Substitutions in an antibody Fv against the MTTase N-terminal domain

The target was the MTTase N-terminal domain of tRNA-2-methylthio-N(6)-dimethylallyladenosine synthase, a tRNA-modifying enzyme from Staphylococcus aureus.

Target sequence: RTFLIKTYGCQMNAHDTEVIAGILEALGYQATTDINTADVILINTCAIRENAENKVFSEIGNLKHLKKERPDILIGVCGCMSQEESVVNKILKSYQNVDMIFGTHNIHHLPEILEEAYL

The site centred on an exposed strand edge around D99 and I101. On one side lay V88, L92 and Q96. On the other ran a helix that mixed nonpolar I113 and A117 with acidic E112, E115 and E116, just before the terminal L119.

Starting Fv: VH: EVQLVQSGAEVKKPGASVKVSCKASGYTFTSYSTHWVRQAPGQGLEWIGGIVPEVYLLFYRRKFQGRVTMTADTSTSTVYMELSSLRSEDTAVYYCARIMESGPRSLAYWGQGTLVTVSS VL: DVQVTQSPSSLSASVGDRVTITCRSSQSITKRNGKKQFSWYLHKPGKAPQLLIYEASTRASGVPDRFSGSGSGTDFTLTISSLQPEDFATYYCQQVQNRQLTFGQGTKVEIK

Here is the predicted structure of the unmutated complex.
């Protein structure tokens, strides 16, 4: 399986991206730059302004067509933006192409999250 | 002892929304997915979706995407299912159910059911 | 989409009869750690569904020995070796595929 992490925001998110990538590689996943072939797509974001948040939501929305073509891909949202209740609620209501939402304190649970997601 | 206790019966008009709650006890709430299943009169069981609390791992039956929202409140150990734009065919008994401890995604523990009636 | 078809849709039987219900999936069922993701449920009006069989053949806690399950791949069977009065109900199979839980349409077992 392959993965792609799109990172938006500060240097803390870049560090989290490295940690997430390390976990995925330890599980046998390979990094890819091709969004059209990735099996797991993670949006790692920490947007603190409304205009930056809207750009992230637009990016999440653009992934809806990938689910139509490849229903088995996993799309996740993580980073400090995913810790805000208003952001989580908007994703839950308006972006149901997202399969998982997890905060920075749950990054190390990613192996268990993926095992549950893949039957 | 695992228990799932659901909110009471609801009567709604077409076009409204309903939010059914499922309060869990007797287990570690965040460790297991909770699923929603309904049965309309004269029909079989129909899976709606599921959620793993805290990490918000979400499963939606494609038929319901856009009309159903599932949320969880870990402070009260409660899962919610909200169904919007109600139609008469949404009249059903709605169950919450939790998966068994290990092995398959089998629904071992069930709430008592919540009757939702949609009528004009 | 994966289709799950139960047969028969209904049947009439007497107490003591051997009853066989089948389910066929359009695709081979999912396994998790070698464990088949296939289950059987009993449902009576006014009550919550009850898990009978998981992993295709393992009885859930408290389920009587007269219930047994078998099958692999696409074809699965629930057998009630000697039907009892409390067994008149609707039975559902359930499988997991592509993160979707799918129930069969149900088999109603009625008294003859």
């Amino acid at each position: 399986r392959t993965f792609l992490i799109k990172t938006y925001g500060c240097q803390m998110n870049a560090h989290d991206t490295e940690v997430i990538a390390g976990i995925l590689e330890a599980l046998g996943y390979q990094a890819t730059t091709d969004i059209n072939t990735a099996d797991v797509i993670l949006i790692n974001t920490c947007a603190i302004r409304e205009n930056a948040e809207n750009k992230v939501f637009s990016e999440i929305g653009n992934l809806k067509h990938l689910k139509k073509e490849r229903p088995d891909i996993l799309i996740g949202v993580c980073g400090c933006m995913s810790q805000e209740e208003s952001v989580v609620n908007k994703i839950l209501k308006s972006y149901q192409n997202v399969d998982m939402i997890f905060g920075t304190h749950n990054i190390h649970h990613l192996p268990e999250i993926l095992e549950e997601a893949y039957l | 002892e695992v228990q799932l206790v659901q909110s009471g019966a609801e009567v709604k008009k077409p076009g409204a929304s309903v939010k059914v709650s499922c309060k869990a006890s007797g287990y570690t709430f965040t460790s297991y997915s909770t699923h929603w299943v309904r049965q309309a009169p004269g029909q079989g069981l129909e899976w709606i979706g599921g959620i793993v609390p805290e990490v918000y791992l979400l499963f939606y039956r494609r038929k319901f995407q856009g009309r159903v929202t599932m949320t969880a409140d870990t402070s009260t150990s409660t899962v919610y299912m909200e169904l919007s734009s109600l139609r008469s065919e949404d009249t059903a008994v709605y169950y919450c159910a939790r998966i068994m401890e290990s092995g398959p995604r089998s629904l071992a523990y069930w709430g008592q059911g919540t009757l939702v009636t949609v009528s004009s | 989409d994966v289709q799950v078809t139960q047969s028969p849709s209904s049947l009439s039987a007497s107490v003591g009869d051997r009853v066989t219900i089948t389910c066929r999936s359009s695709q081979s069922i999912t396994k998790r750690n070698g464990k088949k993701q296939f289950s059987w449920y009993l449902h009576k009006p006014g009550k919550a569904p009850q898990l009978l069989i998981y992993e295709a053949s393992t009885r859930a806690s408290g389920v009587p020995d007269r219930f047994s399950g078998s099958g692999s791949g696409t074809d699965f069977t629930l057998t009630i070796s000697s039907l009892q009065p409390e067994d008149f109900a609707t039975y559902y199979c359930q499988q997991v595929q592509n993160r979707q839980l799918t129930f069969g349409q149900g088999t109603k077992v009625e008294i003859k």

Binder residues carry H: or L: for the heavy or light chain, target residues have no prefix, and numbering is sequential along each chain. Every structure and outcome here came from computer prediction, with nothing measured in an assay. Each round was compared with the parent, the best design up to that point.

Round 1. H:E54→R changed a CDR-H2 residue that grazed N106, and H:S102→F changed a CDR-H3 residue with no consistent contact. Predicted affinity stayed about the same, and the parent was kept. H:R54 lay against H109, while H:F102 found no partner. A new contact alone was evidently no guarantee of a gain.

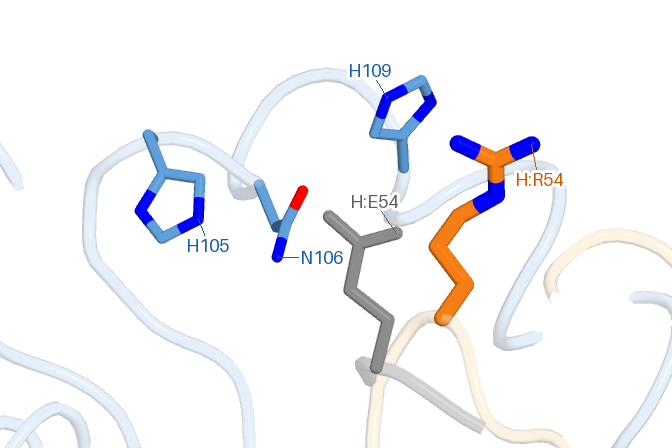
H:E54→R beside target H105, N106 and H109, with the old side chain gray, the new one orange and target residues blue. The close-ups each come from a single predicted structure, whose polar contacts are dashed; the discussion ignores those that don't recur across predictions.

Round 2. H:Y56→I was paired with L:Q97→R. The CDR-H2 tyrosine had rested on V88, L92 and I101 and shared a backbone hydrogen bond with I101, while the CDR-L3 glutamine had no lasting contact. The modelled interaction got stronger, and both substitutions were carried forward. H:I56 kept L92 and the backbone bond, and L:R97 stayed free. A compact aliphatic side chain may have suited this nonpolar patch better than a ring, although neither substitution was tested alone.

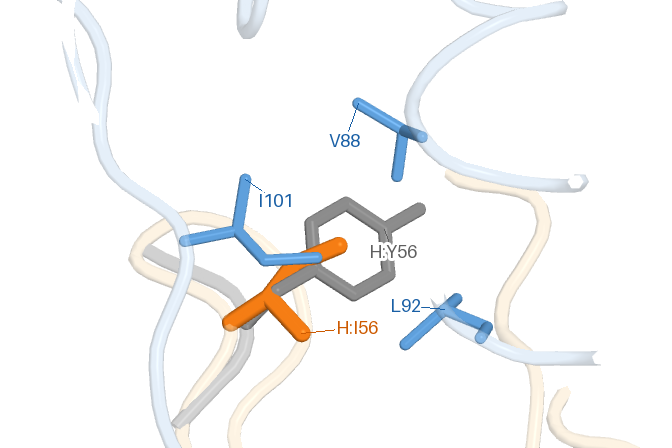
H:Y56→I with target V88, L92 and I101.

Round 3. L:K31→D in CDR-L1 and L:A60→L in CDR-L2 replaced residues with no regular target contact. Predicted affinity probably decreased, so the parent stood. L:D31 brushed L119, L:L60 remained unengaged, and L:R32 traded packing against L119 for hydrogen bonds to the E115 and Y118 backbone. Turning a positive charge negative near the acidic helix may have been unfavorable.

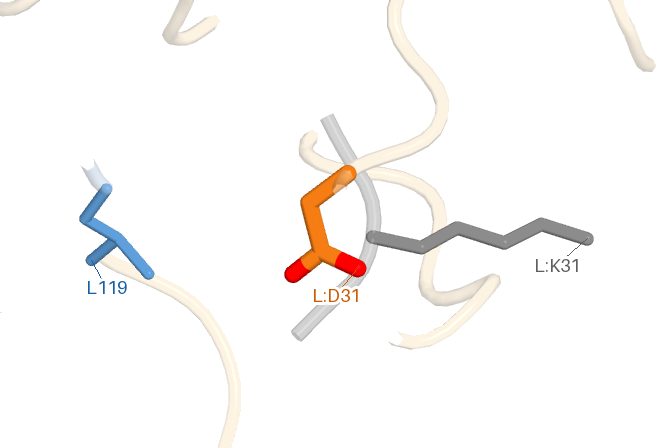
L:K31→D with target L119.

Round 4. H:S102→F was tried alone, again replacing a serine without a stable partner. The modelled interaction was essentially unchanged, and the substitution was dropped. The phenylalanine did not engage the target either, so its extra nonpolar surface presumably had nothing to cover.

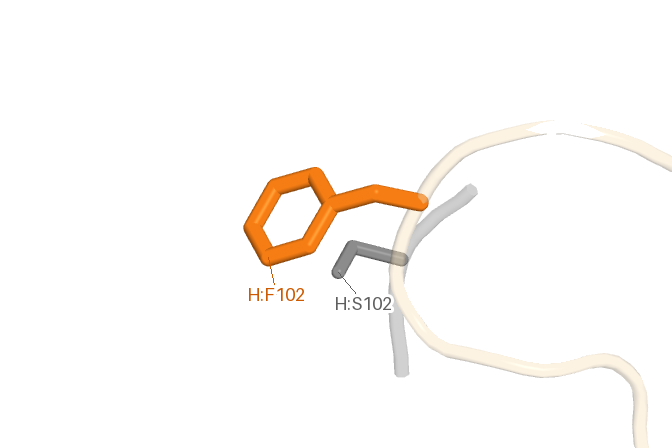
H:S102→F, with no target residue near enough to draw.

Round 5. H:V52→N and H:E54→R in CDR-H2 came with L:K31→D and L:R32→K in CDR-L1. Of the old residues, only L:R32 held the target steadily, touching L119 and forming a salt bridge with E115. Predicted affinity increased, and all four entered the parent. H:N52 hydrogen-bonded to E116, H:R54 met H109, L:D31 skimmed L119 and L:K32 lost contact, while L:N98 gained a backbone bond with L119. Giving E116 a polar partner was a plausible source of the gain, but the credit could not be divided.

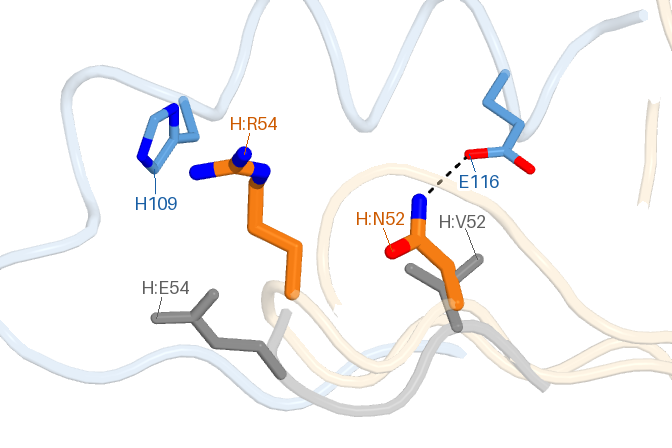
H:E54→R and H:V52→N with target H109 and E116.

Round 6. H:R54→Q altered the residue lying against H109, and L:R99→L altered a CDR-L3 arginine. Though close to the like-charged K67, that arginine had touched L74 and A117 and hydrogen-bonded to the backbone of D72, I73 and L119. The modelled interaction got weaker, and the parent was retained. H:Q54 still reached H109 and added hydrogen bonds, whereas L:L99 only leaned on D99 and A117. The lost bonds at L:99 seemed the likelier cause, since a leucine side chain cannot donate any.

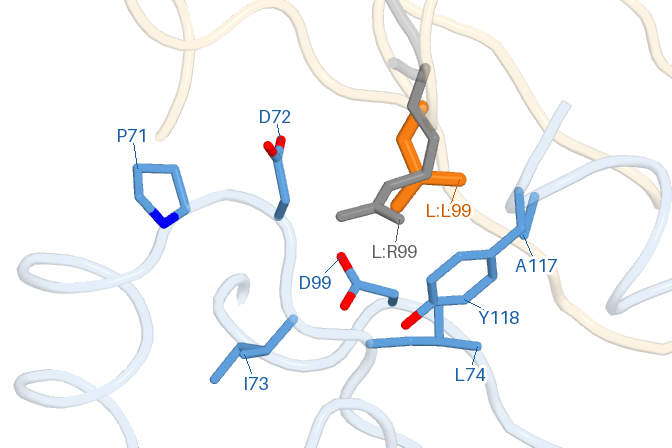
L:R99→L with target D72, I73, L74, D99 and A117.

Round 7. H:L58→P replaced a CDR-H2 leucine that sat against L92 and paired its backbone with D99. Predicted affinity decreased sharply, and the leucine stayed. The complex could no longer be modelled reliably, so new contacts were unknown. Proline lacks an amide hydrogen and restricts the backbone, which probably disrupted pairing along the strand edge.

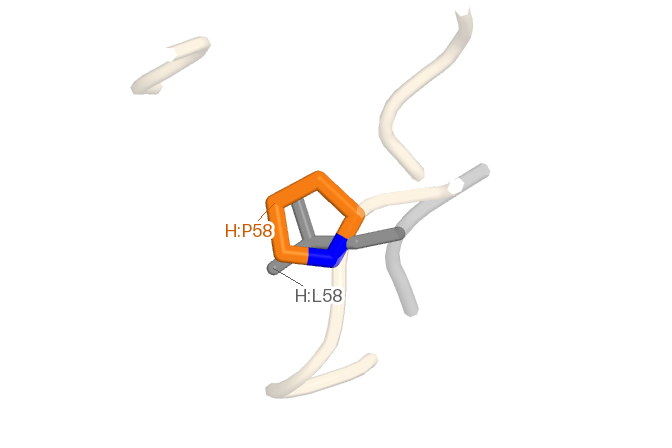
H:L58→P, with the old binder laid onto the new pose and no target residue near enough to draw.

Round 8. H:N52→R replaced the asparagine that touched and hydrogen-bonded to E116. The substitution was expected to help slightly and was adopted. H:R52 formed salt bridges with E112 and E116 and lay along I113. A long, positive side chain appeared to suit the acidic helix, with the gain perhaps limited because asparagine had already engaged E116.

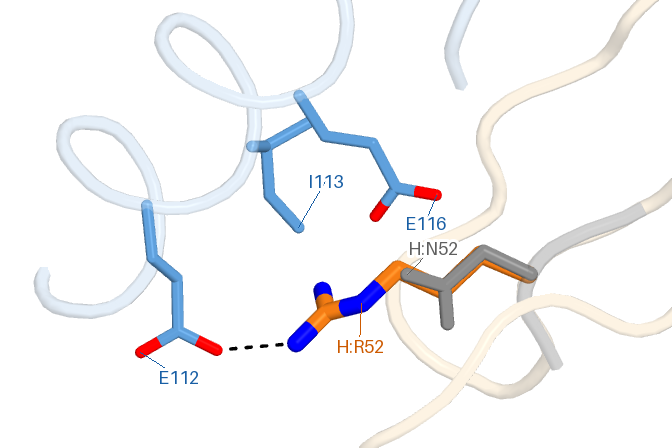
H:N52→R with target E112, I113 and E116.

Round 9. H:V55→M and H:L57→R were combined with L:N98→S and L:R99→L. In CDR-H2, the valine had touched F102, N106, H109 and I113, and the leucine I113, E116 and A117. In CDR-L3, the asparagine had bonded to D72, and the arginine had contacted L74 and A117 and formed a salt bridge with D99. The modelled interaction got much weaker, and all four were discarded. H:M55 added L110, but H:R57 kept only I113, L:L99 kept only A117, and L:S98 disengaged. Poorer nonpolar cover of the helix and lost polar contacts could both have contributed.

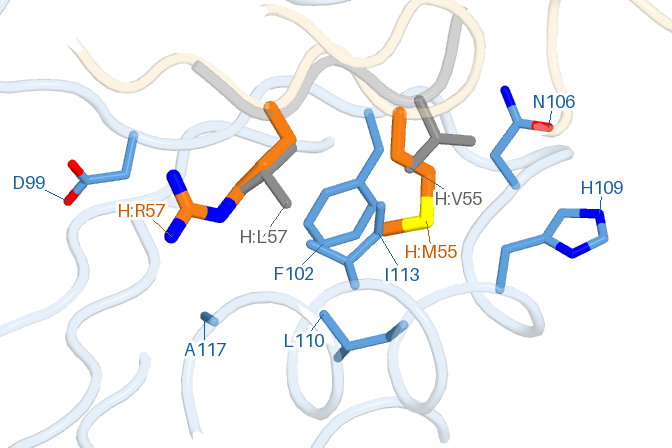
H:V55→M and H:L57→R with target F102, N106, H109, L110, I113 and A117.

Round 10. L:D31→I replaced an aspartate in marginal contact with L119. Predicted affinity increased, making this the parent. The isoleucine had no steady contact of its own, but L:K32 now rested on L119 and L:R99 regained its backbone bond there. The effect was probably indirect, through removing a negative charge near the acidic helix or repositioning CDR-L1.

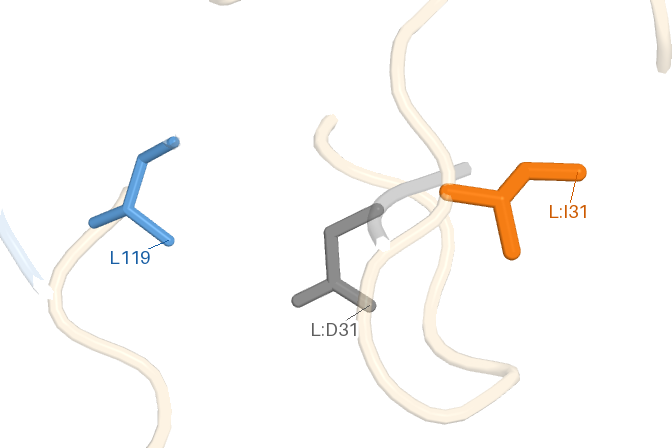
L:D31→I with target L119.

Round 11. H:R54→Y changed an arginine that by now only grazed I101, N106 and H109. It was expected neither to help nor to hurt, and arginine remained. H:Y54 settled against N106, while H:R52 lost I113. Together with round 1, this suggested a peripheral position tolerant of quite different chemistry.

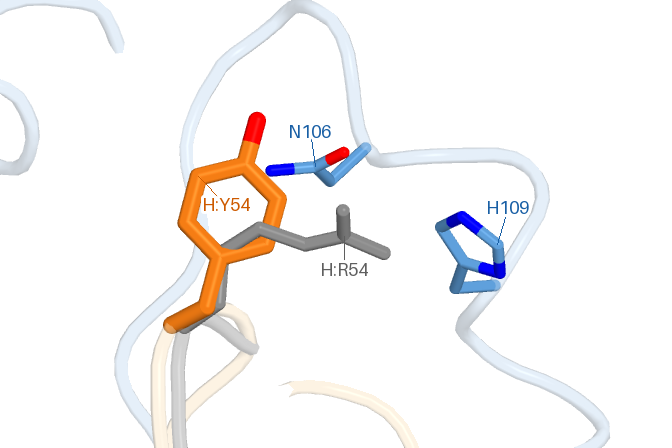
H:R54→Y with target N106 and H109.

Round 12. H:I56→L and H:L58→Y accompanied L:V96→F and L:N98→I. Both heavy-chain residues had touched L92 while pairing with the target backbone. The light-chain pair had only brushed L119 and, for L:N98, D72. The set was expected to hurt greatly and was not kept. H:L56 lost L92, but H:Y58 spread over L92, V98, D99 and I101, L:F96 reached L119, and L:I98 met D72 and bonded to L119 as L:R99 let go of it. These richer contacts did not readily explain the loss, though crowding at the strand edge was possible.

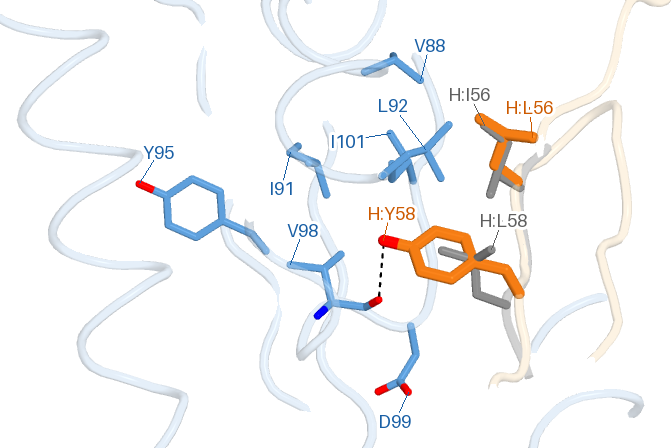
H:L58→Y and H:I56→L with target V88, L92, V98, D99 and I101.

Round 13. H:R52→Y and H:I56→R replaced the arginine that engaged I113 and E116 and the isoleucine lying on L92 and I101. Predicted affinity decreased, leaving the parent in place. H:Y52 hydrogen-bonded to E112 and touched E116 without a salt bridge. H:R56 kept its backbone bond but lay against V88 and L92. Taking charge away from an acidic patch and placing it on a nonpolar one offered two likely penalties.

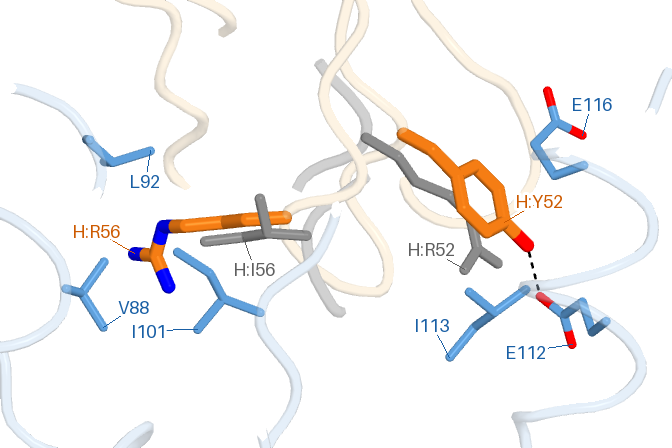
H:I56→R and H:R52→Y with target V88, L92, I101, E112, I113 and E116.

Round 14. L:R97→Y and L:R99→F put aromatic rings into CDR-L3. The first arginine had skimmed L119, while the second, near K67, had touched A117 and shared a backbone bond with L119. The modelled interaction got far weaker, so both arginines stayed. L:Y97 had no lasting contact, and L:F99 shifted to D72, L74 and Y118 without the L119 bond. Losing that bond and two positive charges near an acidic surface may have outweighed the new packing.

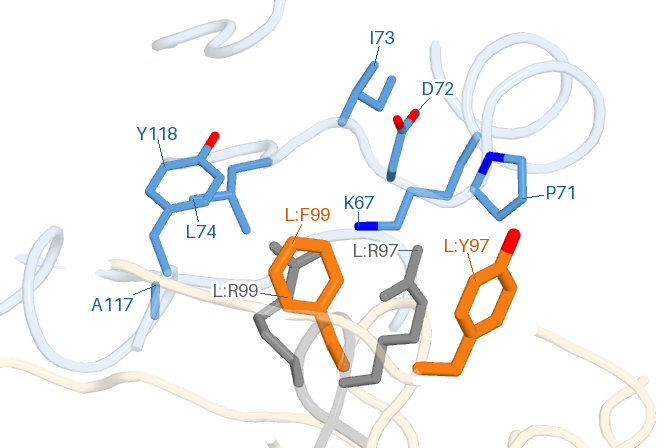
L:R99→F and L:R97→Y with target K67, D72, L74, A117 and Y118.

Round 15. H:V55→N, H:L57→N, H:I99→Y and L:R99→H were made together. The valine and leucine had covered N106, H109, I113, E116 and A117 between them, H:I99 in CDR-H3 had grazed E116, and L:R99 had held A117 and L119. Predicted affinity decreased steeply, and none was retained. No dependable binding arrangement emerged from which to read contacts. Making two nonpolar helix contacts polar was a reasonable suspect, as was removing the arginine.

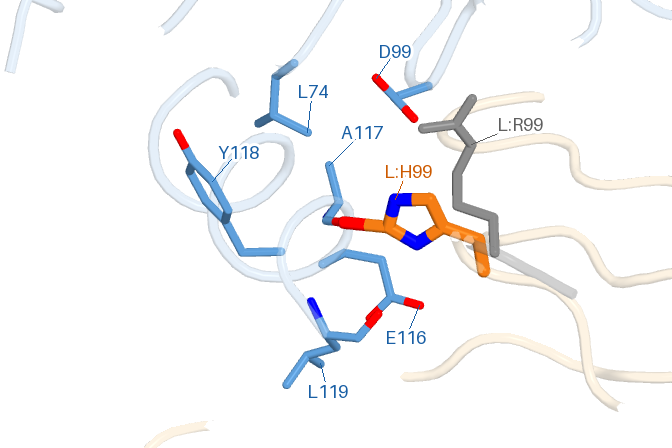
L:R99→H near target L74, D99, A117 and L119, with the old binder laid onto the new pose.

Round 16. H:V55→T and H:I99→Y came with L:T30→Y and L:R99→N. The valine had touched N106, H109 and I113, the isoleucine had grazed E116, the CDR-L1 threonine had brushed L119, and the arginine had held A117 and L119. The combination was expected to hurt and was set aside. H:T55 and L:N99 kept those partners, H:Y99 still only grazed E116, and L:Y30 rested on L119. Elsewhere, two framework hydrogen bonds to Q96 disappeared. Their loss, a hydroxyl beside I113 or the missing positive charge could each have mattered.

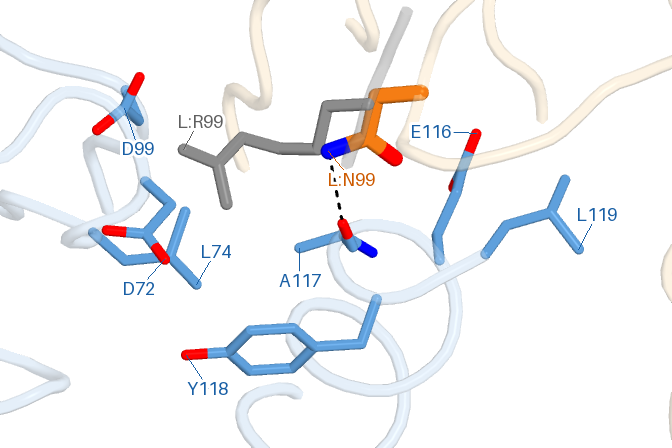
L:R99→N with target D72, L74, D99, A117 and L119.

The best design overall came from round 10, with a confidently modelled interface and a far stronger predicted interaction than the start. It carried H:V52→R, H:E54→R, H:Y56→I, L:K31→I, L:R32→K and L:Q97→R.

Final Fv: VH: EVQLVQSGAEVKKPGASVKVSCKASGYTFTSYSTHWVRQAPGQGLEWIGGIRPRVILLFYRRKFQGRVTMTADTSTSTVYMELSSLRSEDTAVYYCARIMESGPRSLAYWGQGTLVTVSS VL: DVQVTQSPSSLSASVGDRVTITCRSSQSITIKNGKKQFSWYLHKPGKAPQLLIYEASTRASGVPDRFSGSGSGTDFTLTISSLQPEDFATYYCQQVRNRQLTFGQGTKVEIK

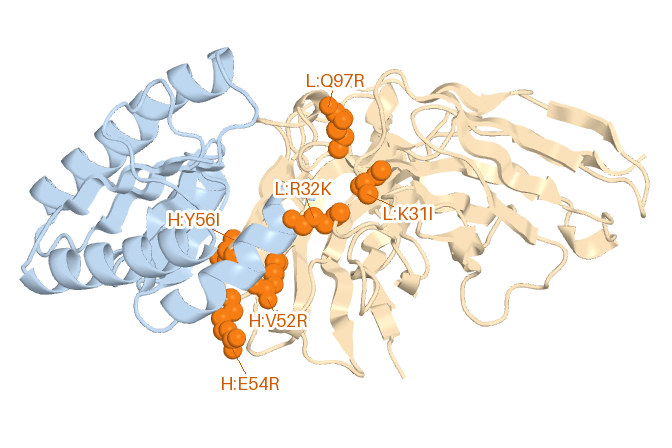
The whole final complex, with the target pale blue, the binder pale orange and side chains that differ from the start as orange spheres.

The predictions favored an interface built on CDR-H2. H:I56 and H:L58 paired their backbones with I101 and D99 while laying aliphatic side chains on L92. Nonpolar H:V55 and H:L57 covered the helix around I113, and H:52 did best as an arginine reaching E116. Heavy-chain framework residues added hydrogen bonds to Q96, whereas the changes at H:54 and H:102 seemed to matter little.

On the light chain, the predictions favored isoleucine over aspartate at L:31, and arginine at L:99 despite nearby K67. Every design lacking that arginine fared worse, although each had other substitutions too. The clearest thing to avoid was proline at H:58. Combined substitutions also argued, less directly, against polar or charged side chains from H:55 to H:57, and against adding bulk merely to gain contacts.